The starting design is an antibody Fv that sits across helices and an adjoining loop of ribosome-binding factor A. The effects described here, structures and outcomes alike, are a model's predictions and have not been checked by experiment.

Target: MKKKSSRLIRINEEIKKELSNLIRTELKDPRVNPMTTVVNVHTTSDLKHCKVFISVLGNEEDKEETVNALNKASSFIRTEIARLINLRNTPELKFIKDDSIEQSIHMSKIIDEISKKDE

Starting design: VH: EVQLVQSGAELKKPGESLKISCKASGYTFTYFFIVWVRQMPGEGLEWMGSIFPGDSDTRYSLSFEGRVTFSVDKSTTTAYLQWSSLKVSDSAIYYCARGDINLLGPFLFDPWGQGTLVTVSS VL: DIVMTQSPSSLSASVGDRVTITCRASQSIRKALNWYQQKPGKAPKVLIYAASNLQSGIPSRFSGSGSGSHFTLTISSLQPEDFATYYCQESLKLFVGTFGQGTKVEIK

Numbering runs sequentially along each chain, and residues not marked VH or VL belong to the target. In CDR-H3, VH L103 lies against L27, D29, A73 and I77 and hydrogen-bonds to the K28 backbone, while VH L104 meets E26 and F76. In CDR-H2, VH D55 and D57 form salt bridges with K72. VL touches P30 in the loop and the stretch from E61 to K72. Each design is compared with its parent, the best design so far.

What happens with VH D to N at position 57 and L to V at position 103?

The design ranks lower, and the model cannot place it reliably. Asparagine lacks the charge that pairs with K72, and valine shortens a hydrophobic contact, but the two effects cannot be separated.

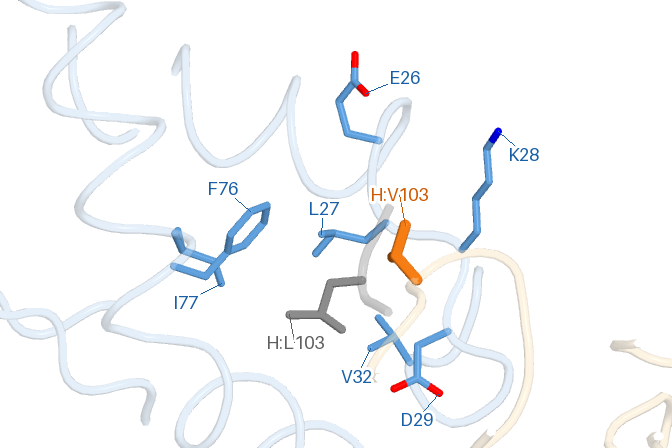
VH L to V at position 103, laid onto the parent's pose near L27, K28 and I77, with the old side chain gray, the new one orange and the target blue. Each close-up shows one of several predicted models, with close polar atoms joined by dashes; some don't hold up in repeat predictions, and the text doesn't count them.

What about VH L to E at position 104, G to L at position 105 and F to Y at position 107?

This is expected to be a weaker binder, and its placement is uncertain. Glutamate puts a negative charge where leucine touched E26 and F76, a likely mismatch. Bulk at VH 105, beside K28 and D29, or the new hydroxyl near R31 may also matter.

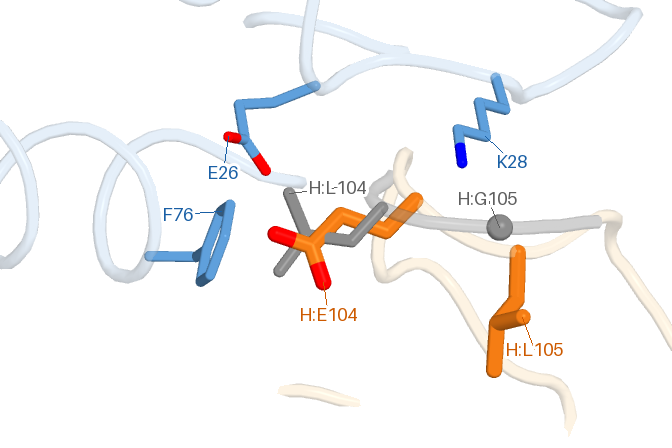
VH L to E at position 104 and G to L at position 105, with E26, K28 and F76.

How do VH L to F at position 104 and VL S to W at position 91 fare?

The design ranks higher and becomes the parent. Phenylalanine keeps leucine's contacts and also reaches the hydrophobic L22, L27 and I77. In CDR-L3, serine only grazed R31, whereas tryptophan rests against P30 and R31 and makes a backbone hydrogen bond with the latter. Both rings plausibly cover more surface, though neither is tested alone.

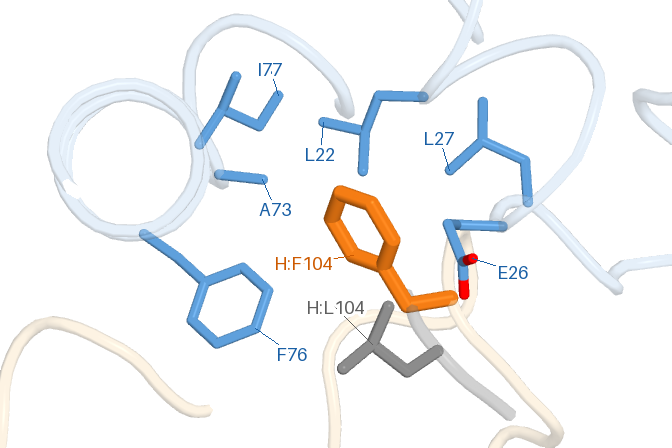
VH L to F at position 104, with L22, E26, L27, F76 and I77.

What comes of VH L to A at position 103 and G to Y at position 105, with VL L to W at position 92?

The result is inferior by the score. In this parent VH L103 nestles among L27, V32, A69 and L70, while alanine only skims the target. Tyrosine finds no lasting partner. Tryptophan gains contact with R31, apparently too little to compensate.

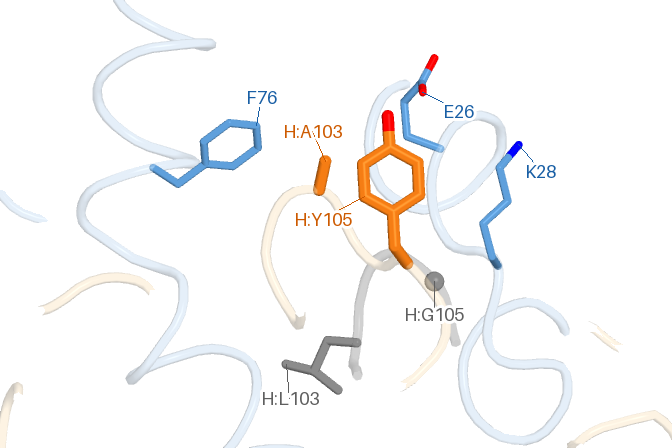
VH L to A at position 103 and G to Y at position 105 near E26, K28 and F76, with the parent laid onto the new pose.

What follows from VH Y to E at position 31, G to E at position 99 and L to V at position 103?

The design is expected to be a much stronger binder and is the new parent. In CDR-H1, tyrosine simply touched S75, while glutamate hydrogen-bonds to it and reaches F76. VH E99 forms a salt bridge with R31 where glycine had no contact. Valine fits against L27, D29, A73 and I77, bonding backbone to backbone with K28 and D29. Credit cannot be divided, but valine's earlier setback evidently depended on context.

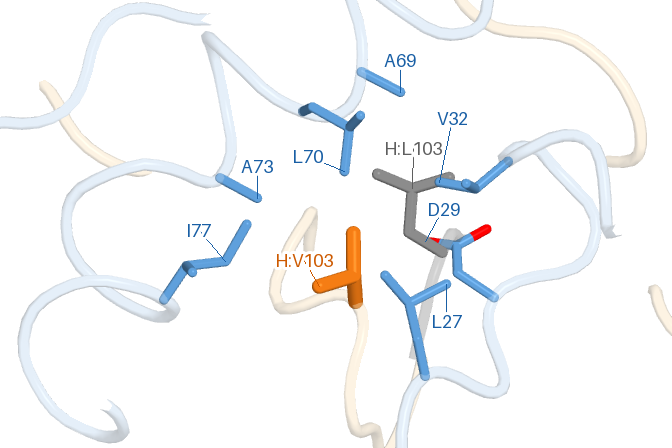
VH L to V at position 103, with L27, D29, A73 and I77.

What do VH N to D at position 102 and V to P at position 103 do?

The design ranks lower. Aspartate still touches F76, and proline keeps most of valine's contacts, but VH D100 loses its backbone hydrogen bond with R31. A charge beside an aromatic ring or a stiffer loop might be responsible; the contacts leave this open.

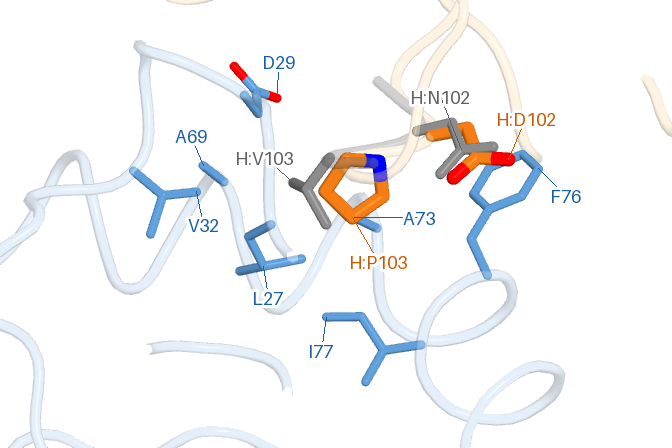
VH V to P at position 103 and N to D at position 102, with L27, A73, F76 and I77.

And VH V to A at position 103 with VL L to V at position 94?

This is expected to be a much weaker binder. Alanine retains only L27 and the K28 backbone bond. Valine in VL keeps R31 but lets go of N68 and A69. Both shorter side chains probably leave space unfilled.

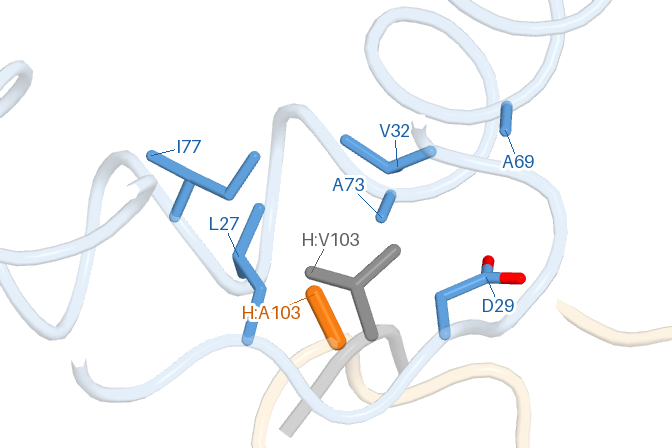
VH V to A at position 103, with L27, D29, A73 and I77.

How about VH F to S at position 33 and V to A at position 103, plus VL R to I at position 30?

The design ranks far lower. Serine gives up phenylalanine's contact with K72, and alanine keeps only the backbone bonds. Isoleucine touches R31 but cannot replace arginine's hydrogen bond to the P30 backbone. The VH E99 salt bridge also disappears.

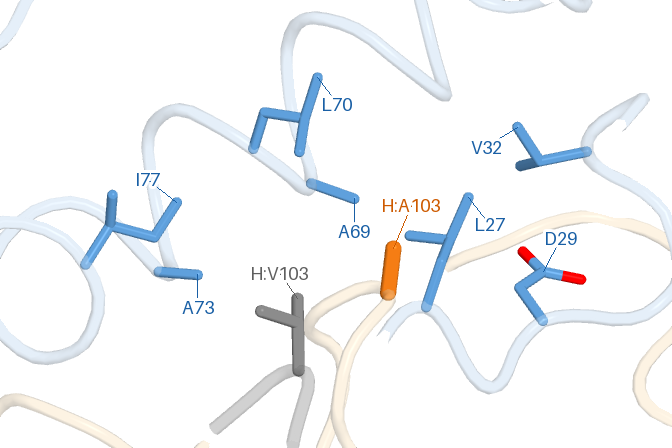
VH V to A at position 103, with L27, A69, A73 and I77.

What if VH F to M at position 32 accompanies F to S at position 33 and V to A at position 103?

The design is far inferior by the score, with no dependable placement. It removes the rings that meet F76 and K72 and trims the side chain facing L27 and I77, probably sacrificing too much nonpolar contact.

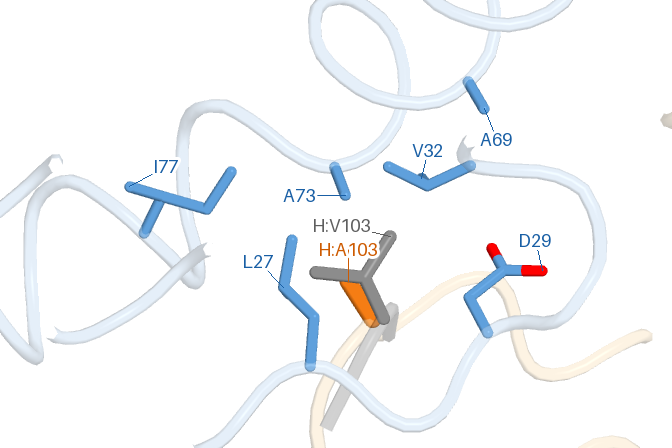
VH V to A at position 103, with L27, V32, A73 and I77.

Where do VH D to N at position 110, VL I to V at position 29 and VL K to N at position 31 lead?

The design is superior by the score and takes over as parent. None of the old residues holds the target steadily, and of the new ones only VL N31 brushes P30. VH I101 gains contact with A69 and A73, suggesting an indirect adjustment, but the contacts do not really explain the gain.

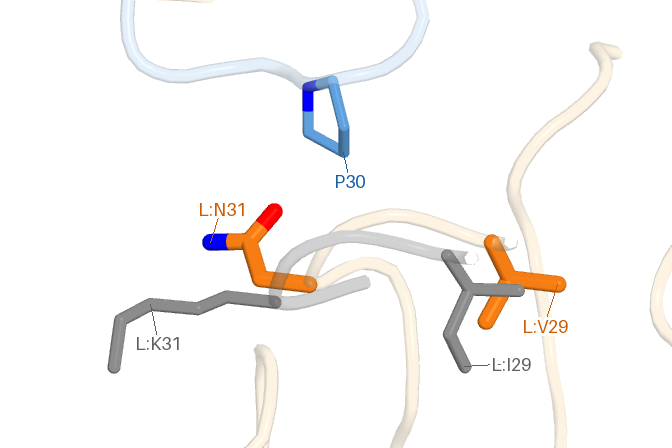
VL K to N at position 31 and I to V at position 29, with P30.

What is the effect of VH D to T at position 100, N to L at position 102 and V to F at position 103?

The design ranks lower. Threonine preserves the backbone bond with R31. The pose shifts, with leucine leaving F76 for L27, D29, A69 and A73, and phenylalanine spreading to L22, E26 and F76 without valine's backbone bonds. CDR-H1 loses its F76 contacts and its hydrogen bond to S75, so the added bulk may displace more than it gains.

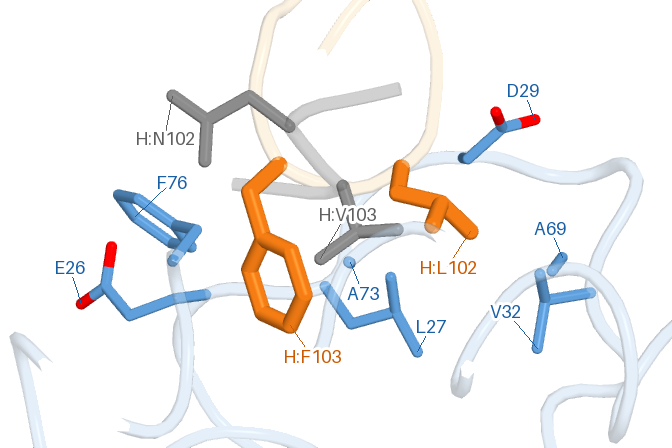
VH V to F at position 103 and N to L at position 102, with E26, L27, A73 and F76.

How does the design respond to VH D to Y at position 55, N to M at position 102 and F to N at position 104?

It is expected to be a much weaker binder, and the model settles on no clear pose. Tyrosine cannot form the K72 salt bridge, and asparagine replaces the ring against L22, L27 and I77 with a small polar group. Either could be costly, and methionine's part is unclear.

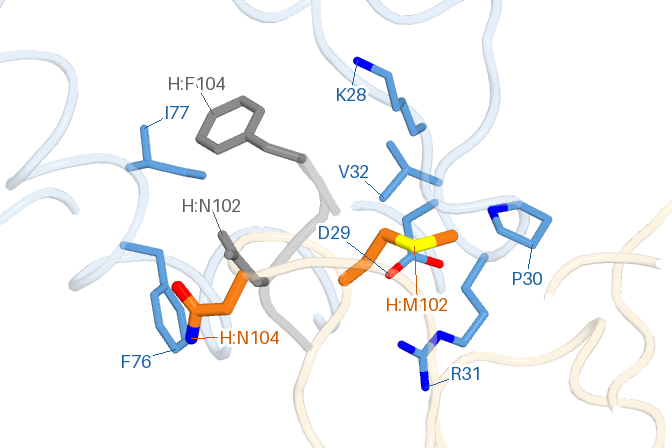
VH F to N at position 104 and N to M at position 102, laid onto the parent's pose near K28, D29, F76 and I77.

What about VH T to I at position 28 and D to S at position 100, with VL F to L at position 95?

The design ranks about level, and the parent stays. VH 28 remains out of contact, and serine keeps the backbone bond with R31. Leucine loses phenylalanine's contact with K72, perhaps offset by a new salt bridge between VH R59 and E65.

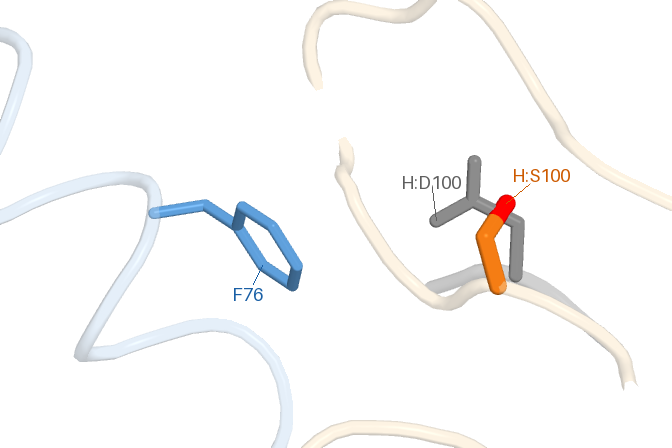
VH D to S at position 100, with F76.

What results from VH N to L at position 102, with VL N to Y at position 31 and A to F at position 32?

The design is far inferior by the score. Both new rings lean on P30, and phenylalanine also reaches R31. However, leucine leaves F76, VH I101 loses A69 and A73, and VH E31 loses its hydrogen bond to S75. Extra bulk in CDR-L1 may lever VH out of position.

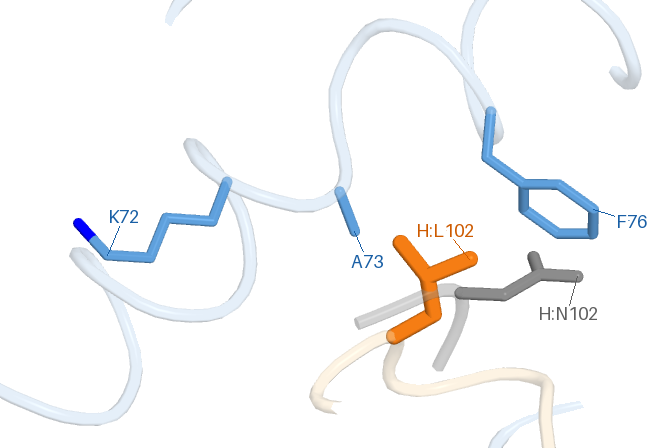
VH N to L at position 102, with K72, A73 and F76.

What happens with VH D to S at position 57 and N to E at position 102, plus VL L to F at position 94?

The design ranks far lower and cannot be placed with confidence. Serine removes a K72 salt bridge, and glutamate brings charge beside F76. Phenylalanine may crowd the space leucine fills among R31, N68 and A69.

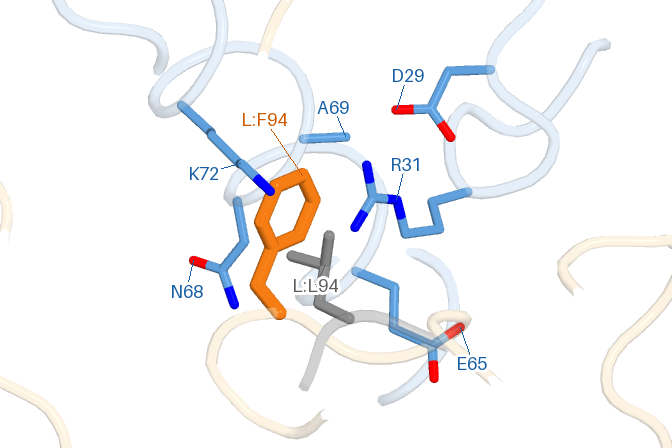
VL L to F at position 94, with R31, E65, N68 and A69.

The best design overall carries VH E31, E99, V103, F104 and N110, with VL V29, N31 and W91. It ranks far above the start, and its interface is confidently predicted.

Final design: VH: EVQLVQSGAELKKPGESLKISCKASGYTFTEFFIVWVRQMPGEGLEWMGSIFPGDSDTRYSLSFEGRVTFSVDKSTTTAYLQWSSLKVSDSAIYYCAREDINVFGPFLFNPWGQGTLVTVSS VL: DIVMTQSPSSLSASVGDRVTITCRASQSVRNALNWYQQKPGKAPKVLIYAASNLQSGIPSRFSGSGSGSHFTLTISSLQPEDFATYYCQEWLKLFVGTFGQGTKVEIK

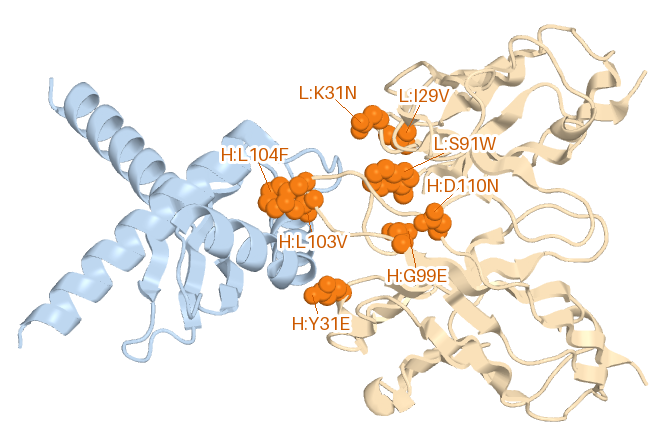
The whole final complex, with the target pale blue, the binder pale orange and side chains that differ from the start as orange spheres.

The predictions favor a hydrophobic CDR-H3 against the patch around L22, L27, A73 and I77: isoleucine at VH 101, phenylalanine at VH 104, and a medium-sized valine at VH 103 whose backbone bonds to K28 and D29. They favor acids at VH 55 and 57 for K72, at VH 99 for R31 and at VH 31 for S75. Aromatic rings suit VH 32 and 33, beside F76 and K72, while VL W91 and L94 cover the area around R31.

Designs rank lower when they remove the K72 salt bridges, put alanine at VH 103 or a polar residue at VH 104, replace VH N102, or add rings at VL 31 and 32. Because every substitution comes with others, these preferences remain inferences from combinations.